# Side-chain swaps in an antibody against a polymer-forming cytoskeletal protein

The target was a polymer-forming cytoskeletal protein from Oscillospiraceae, or possibly one domain of it.

Target sequence: MEQEAFINWERRSIIGARARLRGNIACPALEVYGEVAGEISAEGTVLLHPGARVTGSLRAGQVVLRPGAVLTKAQGGSL

Starting antibody Fv, numbered sequentially along each chain: VH: QVQLVQSGAEVKKPGASVKVSCKGSGYNFTLYVLHWVRQAPGQRLEWIGEILPLLNDPKYNQKFKGRVTLTVDISASTAYMELSSLRSEDTAVYYCAREQGVSPSEDDRPIWGQGTLVTVSS VL: DVVMTQSPLSLPVTPGEPASISCRSSQSLLSGSGYNLLNWYLQKPGQSPQLLIYGASNRLSGVPDRFSGSGSGTDFTLKISRVEAEDVGVYYCMQYYDDPFTFGQGTKVEIK

Structure prediction before any mutation:
């Protein structure tokens, strides 16, 4: 698990536990351990691990929230 | 109705491998993280690893990395834990456990398998 | 690894009396979201562990009101306001803040 954000347009991107990313993320799939403030768009799965915090909007093929993950101010109605 | 049913007890010699199965029923198998945890006689619980079947990307306690493999067969709603190069200190009850869901309902409660005793003796 | 330390390790209790179990972690378990990544389990004799308290203070549905959890950061407490016979067993705290997830030594609660 990396400490910072790594965006991979071909595969799964990872927001590390100590990362605090502000902005928009578009990627095929995303795992979040840390914090993201902004807009997330993924074709596949977004997985929020314990302790993760996403503030903003999230669009994904599938969203999985683990216990202790927080998603606030979501603007997509499909969640 | 949500159940995890594990395979039966095993007796192994040092150096062998064991593969424990965990069959889930009554819920969507792909959407919940499954954990493997063991407990040696009289000892505390010890986390082995986890796998989310949807992603099929297991994570391991580094203590066991290289000797443990977690896999799933989604069509059979079954998870497997294989532990190789067995030692006497691997004698323990091995549990699979489905992680609690985000929504507080009976279908989202954490569920533990009944446990599988693995005995390693020479 | 995050070290989880419980005290006491053995807790004989008279039925109807309160019980208190301490759990301390070697690092803070408080996430950026304000959620403490700490659970309490009970393992009754001959059974699999069962979850009682999640996120340090949230009682799982079906767990009696006499169980309560408190604390934050590195110091956590499980309290049983009136111990009943069915409460005997070993209580474990577990952290899921950092890999690997780790458990305390356990606190054996028994009727004296």
């Amino acid at each position: 698990m990396e400490q910072e954000a790594f965006i991979n347009w071909e595969r799964r991107s990872i927001i590390g536990a100590r990362a605090r990313l502000r902005g928009n993320i578009a990627c095929p799939a995303l795992e979040v351990y840390g914090e993201v403030a902004g807009e997330i768009s993924a074709e596949g799965t977004v997985l929020l691990h314990p302790g993760a915090r996403v503030t903003g909007s999230l669009r994904a093929g599938q969203v999985v929230l683990r216990p202790g993950a927080v998603l606030t101010k979501a603007q997509g109605g499909s969640l | 109705q949500v159940q995890l049913v594990q395979s039966g007890a095993e007796v192994k010699k040092p150096g062998a491998s064991v593969k424990v199965s965990c069959k889930g029923s009554g819920y969507n198998f792909t959407l919940y993280v499954l954990h493997w945890v063991r407990q040696a006689p009289g000892q505390r619980l010890e986390w082995i690893g986890e796998i989310l079947p949807l992603l099929n990307d297991p994570k391991y306690n580094q203590k066991f990395k290289g000797r443990v493999t977690l896999t799933v067969d989604i069509s059979a709603s079954t998870a497997y834990m294989e532990l190789s190069s067995l030692r006497s200190e691997d004698t323990a009850v091995y549990y699979c456990a489905r992680e609690q869901g985000v929504s507080p309902s009976e279908d989202d409660r954490p569920i533990w398998g009944q446990g599988t005793l693995v005995t390693v003796s020479s | 690894d995050v070290v989880m330390t419980q005290s006491p390790l053995s807790l004989p209790v008279t039925p109807g009396e309160p019980a208190s179990i301490s759990c301390r972690s070697s690092q803070s378990l408080l996430s950026g979201s304000g959620y403490n990544l700490l659970n309490w389990y009970l393992q009754k004799p001959g059974q699999s562990p069962q979850l009682l308290i999640y996120g340090a203070s949230n009682r799982l549905s079906g767990v009696p009101d006499r169980f309560s959890g408190s604390g934050s950061g590195t110091d956590f407490t499980l309290k049983i306001s009136r111990v009943e016979a069915e409460d005997v067993g070993v209580y474990y705290c577990m952290q899921y803040y950092d890999d690997p997830f780790t458990f305390g030594q356990g606190t054996k609660v028994e009727i004296k």

Nothing was measured: the structures were computed, and every verdict on binding came from a prediction about the interface.

## CDR-L1 and CDR-H2

The first step was light-chain S33I, in CDR-L1, where the serine lay against target R53. Predicted binding was weaker than for the starting design, which remained the running best. The variant could not be placed on the target with confidence, so its contacts were unknown. Isoleucine is larger than serine and has no hydroxyl, and either difference may have mattered.

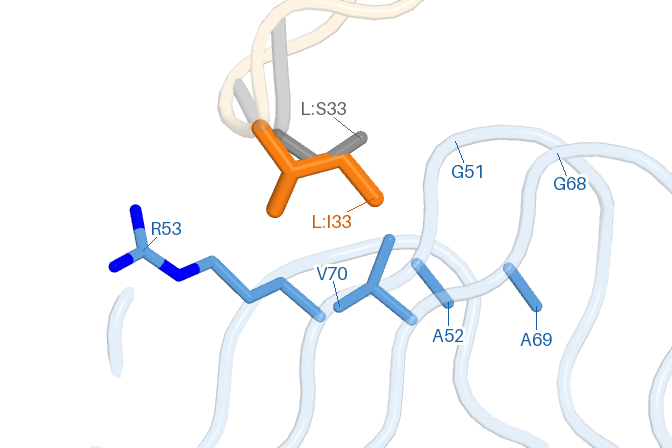
Light-chain S33I is overlaid on the earlier pose, with the old side chain in gray, the new one in orange, and target residues including G51, R53 and G68 in blue. Here and below, any dashes link polar atoms that lie close in one sampled model; some don't hold up in repeat predictions, and the text doesn't count them.

Heavy-chain L54H changed a CDR-H2 leucine that rested on T45 and Q62, both in target strands. The swap was predicted to impair binding and was dropped. No reliable model of the complex emerged, though a rigid imidazole ring may have been awkward in the space the leucine had filled.

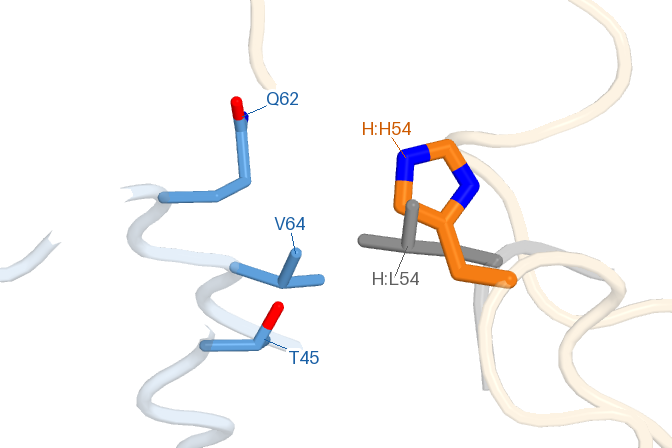
Heavy-chain L54H is superimposed on the earlier pose beside target T45, Q62 and V64.

Light-chain G32R put an arginine where a CDR-L1 glycine had only grazed target E35. Predicted binding was reduced, so the glycine stayed. A positive side chain near a glutamate might suggest a salt bridge, but the variant's placement was too uncertain to show one. Opposite charges alone were apparently not enough.

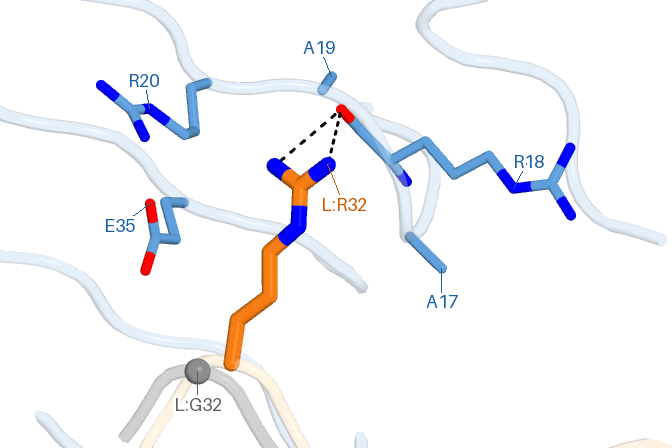
Light-chain G32R is shown with target R18, R20 and E35.

Further along that loop, light-chain Y35D replaced a tyrosine lying against target G68. This step gave weaker predicted binding and was set aside. There was no dependable pose to inspect. Glycine leaves its backbone accessible to a flat aromatic ring, and a short, charged aspartate probably could not cover that surface in the same way.

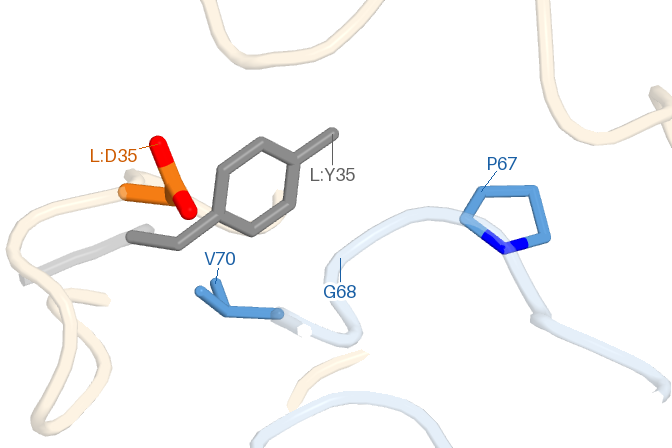
Light-chain Y35D appears beside target P67, G68 and V70.

## The CDR-H3 salt bridge and the tip of CDR-L1

Heavy-chain E99W altered a CDR-H3 glutamate that formed a salt bridge with target R66 and touched target P67. Predicted binding was reduced, leaving the starting design as the running best. The variant's position was unresolved, but tryptophan cannot supply a negative charge, so the loss of the salt bridge and the added bulk were both plausible causes.

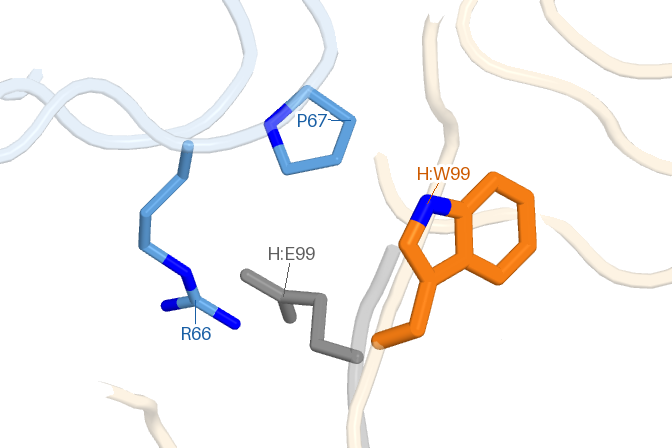
Heavy-chain E99W is laid over the earlier pose with target R66 and P67.

Light-chain S33T added a methyl group to the serine next to target R53. The swap was predicted to impair binding and was not kept. Again, no trustworthy pose was available. Threonine retains a hydroxyl but, like isoleucine, branches close to the backbone, which suggested that size or shape was a constraint here.

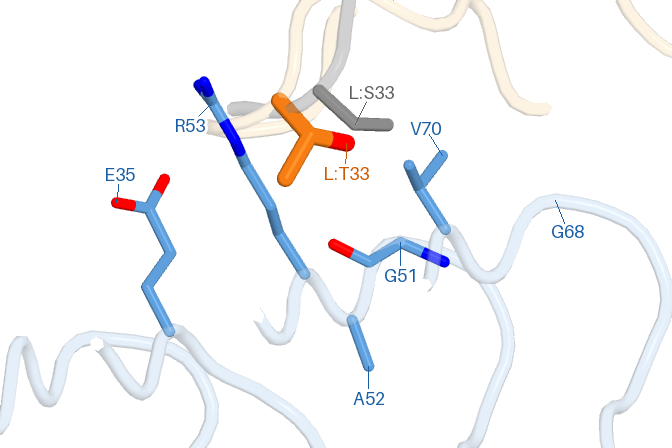
Light-chain S33T is overlaid on the earlier pose near target G51, R53, G68 and V70.

Light-chain G32I returned to the glycine that just reached target E35. Predicted binding was much stronger, and this variant became the running best. The isoleucine packed against target R20 and E35 and made a backbone hydrogen bond to target R53. Next door, light-chain S33 gained contact with target G51 and a hydrogen bond to the backbone of target G68. Charged side chains have hydrocarbon stems, and isoleucine probably rested on these and steadied the loop. The arginine tried earlier may instead have been repelled by target R20 and R53.

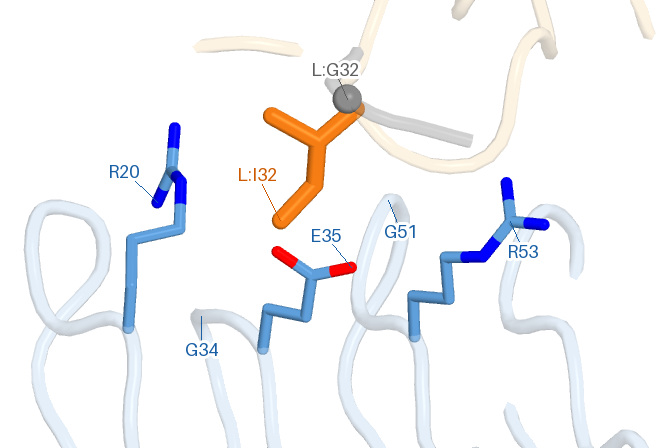
Light-chain G32I is shown among target R20, G34, E35, G51 and R53.

## Around target R66, G51 and T45

Heavy-chain V33I lengthened a CDR-H1 valine that sat against target R66. Predicted binding was far weaker than for the running best, and the valine was retained. Isoleucine still touched R66, while heavy-chain L52 gained contact with target V64 and light-chain S33 gained a hydrogen bond to the backbone of target G51. These contacts did not explain the loss, although the extra carbon may have crowded an arginine held by salt bridges.

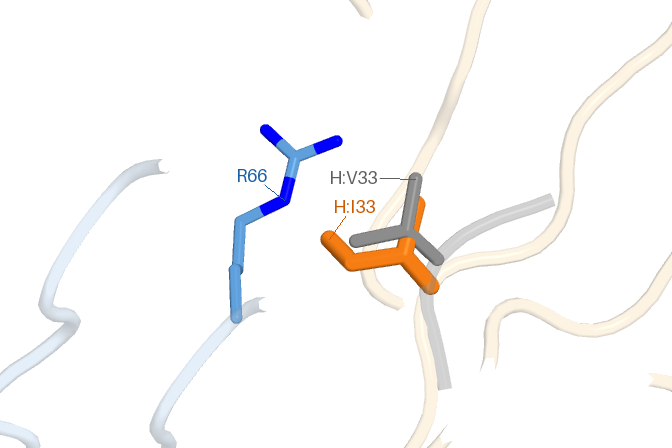
Heavy-chain V33I is drawn next to target R66.

Light-chain S31A removed the hydroxyl from a CDR-L1 serine in contact with target G51. Predicted binding was improved, and the swap joined light-chain G32I in the running best. Alanine kept the G51 contact, and light-chain L37 now also reached target G68. A small nonpolar group may have let the loop settle closer, without the cost of stripping water from a hydroxyl.

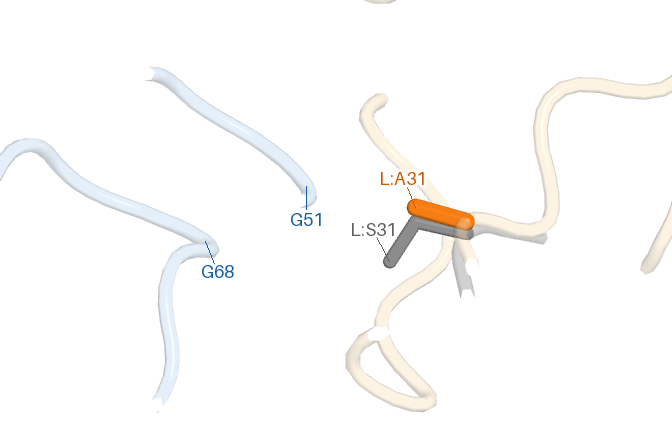
Light-chain S31A appears with target G51 and G68.

Heavy-chain L54D placed an acid at the CDR-H2 site where leucine touched target T45 and Q62. Predicted binding was essentially unchanged, and the running best kept its leucine. Aspartate exchanged that packing for a hydrogen bond to T45, while heavy-chain L55 picked up target E31 and heavy-chain Q100 picked up target P67. The gains and losses seemed to balance. Since a polar residue was tolerated, histidine's earlier difficulty more likely lay in its shape.

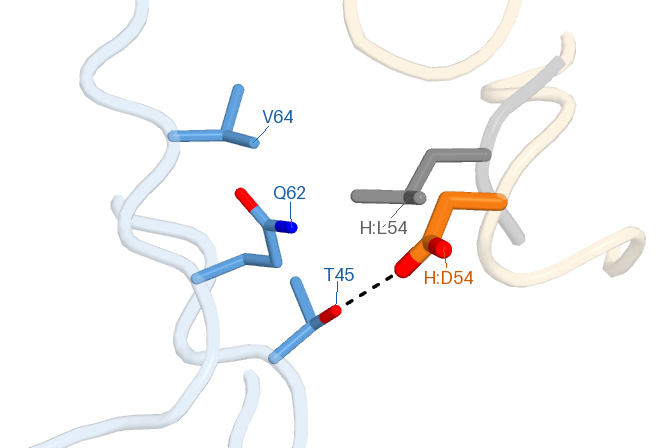
Heavy-chain L54D is shown beside target T45, Q62 and V64.

Heavy-chain V33E introduced a glutamate in place of the valine bordering target R66. The swap was predicted to impair binding severely and was discarded. No confident placement was found. R66 already had acidic partners in heavy-chain E50 and E99, so another acid may have repelled them. Together with the isoleucine result, this also suggested little room for anything longer than valine.

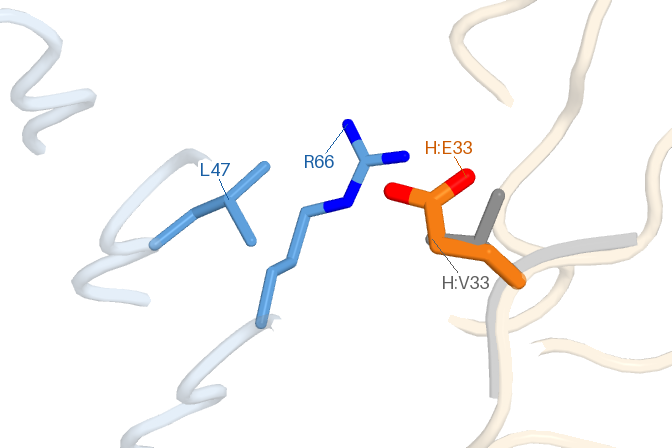
Heavy-chain V33E is superimposed on the earlier pose with target L47 and R66.

## CDR-L1 against the target's loops

Light-chain L37T shortened a leucine that spanned P50, G51 and G68 on two target loops. Predicted binding was greatly reduced, so the leucine stayed. Threonine only brushed P50. Light-chain S33 lost its hydrogen bond to G68, and both it and light-chain Y35 lost contact with target V70. New contacts appeared between heavy-chain Q100 and target P67, light-chain I32 and target G34, and light-chain S33 and the target G51 backbone, but evidently did not compensate. Leucine's reach probably helped keep CDR-L1 seated across both loops.

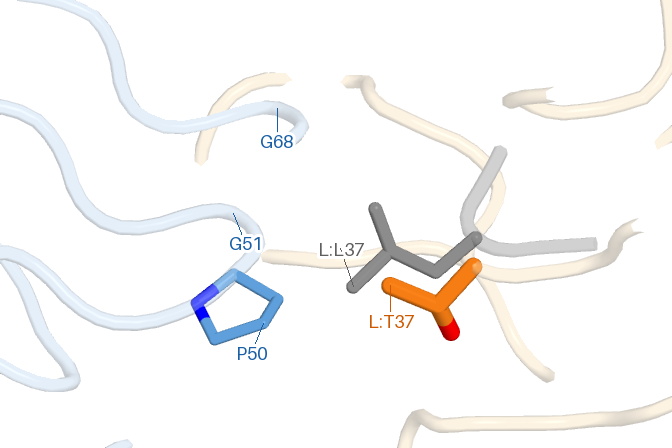
Light-chain L37T is drawn with target P50, G51 and G68.

Light-chain S33Y changed a serine that by now touched target G51, A69 and V70, shared a backbone-to-backbone hydrogen bond with G51, and hydrogen-bonded to the target G68 backbone. Predicted binding was much weaker, and the swap was not carried forward. Tyrosine contacted G51, V70 and target R53 and kept a bond to G68, but lost the G51 bond and the A69 contact. Light-chain A31 and L37 also came away from G51, and light-chain Y35 from V70. The ring probably wedged the surfaces apart, consistent with every larger residue tried here faring worse than serine.

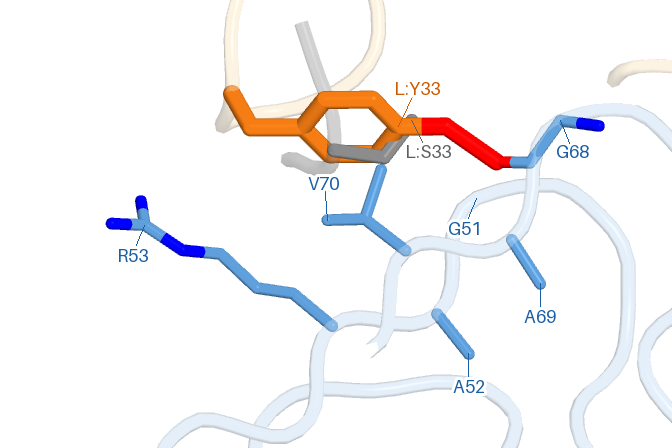
Light-chain S33Y appears among target G51, R53, G68, A69 and V70.

## CDR-H3 and the target's strands

Heavy-chain E99W was tried again, now alongside light-chain S31A/G32I, with the glutamate still paired with target R66 and touching target P67. Predicted binding was sharply reduced, and the running best stood. As before, the variant could not be reliably positioned. The light-chain swaps apparently had not made this glutamate dispensable.

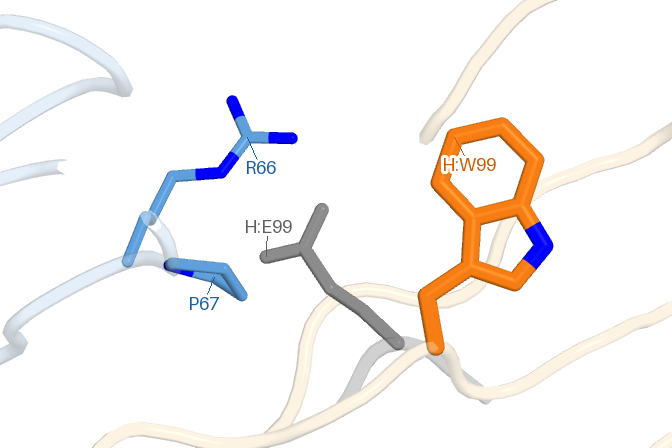
Heavy-chain E99W is overlaid on the earlier pose next to target R66 and P67.

Heavy-chain V102P replaced a CDR-H3 valine that leaned on L65 in a target strand. This swap was predicted to improve binding and entered the running best. Proline touched the same leucine, so the contacts did not account for the gain. Its ring restricts the backbone, and it may have held the loop in a suitable shape while preserving the nonpolar contact.

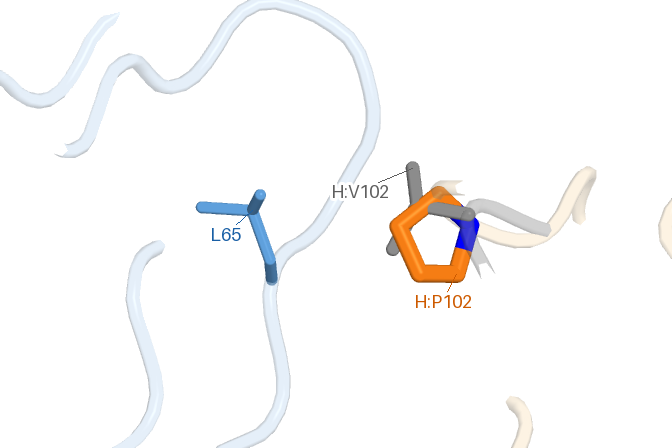
Heavy-chain V102P is shown beside target L65.

Light-chain I32G restored the starting glycine where isoleucine lay against target R20, E35 and R53 and made a backbone hydrogen bond to R53. Predicted binding was weaker, so the isoleucine was kept. Glycine scarcely reached R20 and E35, the R53 interactions disappeared, and light-chain Y35 lost target V70. This supported the idea that isoleucine both supplied packing and positioned its neighbours.

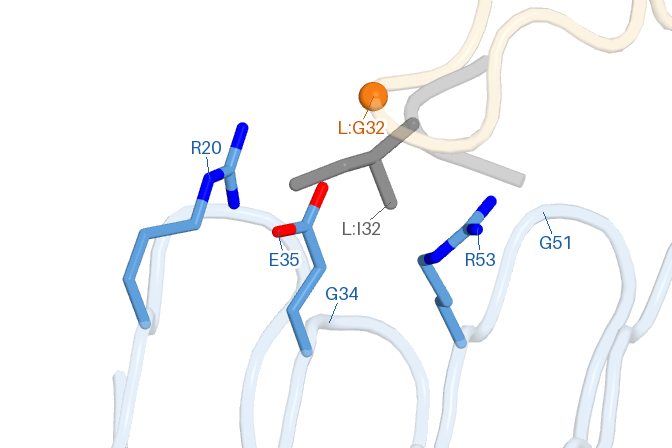
Light-chain I32G is drawn among target R20, G34, E35, G51 and R53.

Heavy-chain L52M exchanged a CDR-H2 leucine nestled against the target strand residues L47 and V64. Predicted binding was reduced, and the swap was dropped. Methionine kept V64 but lost L47, while heavy-chain L55 gained contact with target E31. Leucine's forked end probably bridged the two hydrophobic residues better than a flexible, unbranched chain could.

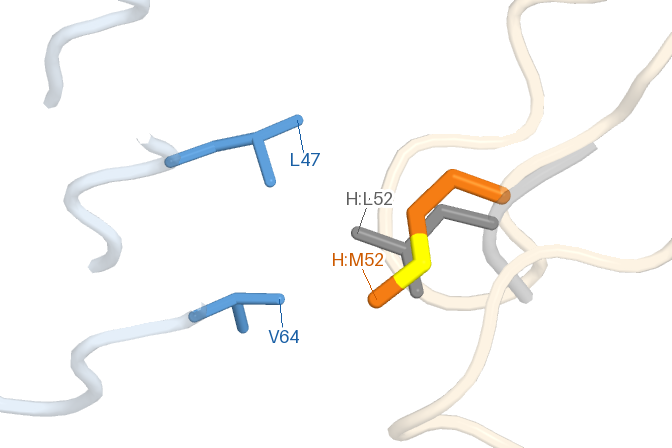
Heavy-chain L52M appears with target L47 and V64.

## The interface as a whole

The best design overall carried light-chain S31A/G32I and heavy-chain V102P. Its interface was modelled with confidence, and its predicted binding was far stronger than that of the starting design.

Final sequence: VH: QVQLVQSGAEVKKPGASVKVSCKGSGYNFTLYVLHWVRQAPGQRLEWIGEILPLLNDPKYNQKFKGRVTLTVDISASTAYMELSSLRSEDTAVYYCAREQGPSPSEDDRPIWGQGTLVTVSS VL: DVVMTQSPLSLPVTPGEPASISCRSSQSLLAISGYNLLNWYLQKPGQSPQLLIYGASNRLSGVPDRFSGSGSGTDFTLKISRVEAEDVGVYYCMQYYDDPFTFGQGTKVEIK

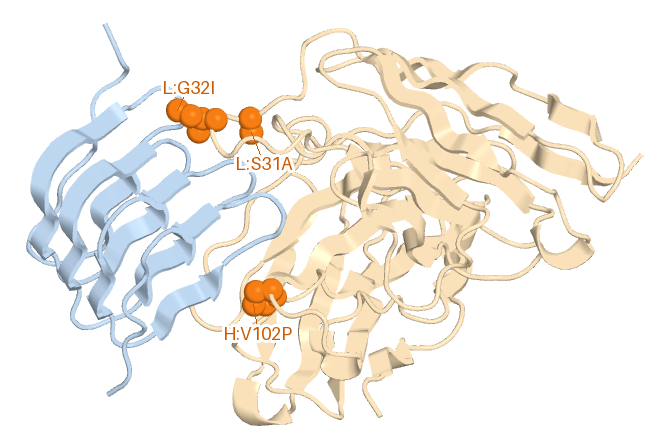
The whole final complex is shown with the target in pale blue, the binder in pale orange, and the side chains of light-chain S31A/G32I and heavy-chain V102P as orange spheres.

The predictions favored a CDR-L1 fitted closely to the target loops around G51 and G68. On the light chain, that meant a small nonpolar alanine at 31, a compact hydrogen-bonding serine at 33, an aromatic tyrosine at 35 and the reach of leucine at 37. Light-chain I32, against target R20, E35 and R53, gave the largest predicted gain, so a charged patch did not necessarily call for a charged partner.

On the heavy chain, the favored arrangement surrounded target R66 with the acids E50 and E99 and the small hydrophobic V33, although E50 was never varied. Leucine was preferred at heavy-chain 52, across target L47 and V64, and proline at heavy-chain 102, against target L65. Heavy-chain 54 accepted leucine or aspartate, but histidine was disfavored.

The predictions argued against enlarging position 33 on either chain, trading heavy-chain E99 for a bulky neutral ring, placing short polar residues at light-chain 35 or 37, and using glycine or arginine at light-chain 32. Even conservative swaps such as heavy-chain V33I and L52M reduced predicted binding, suggesting that shape mattered here as well as chemical class.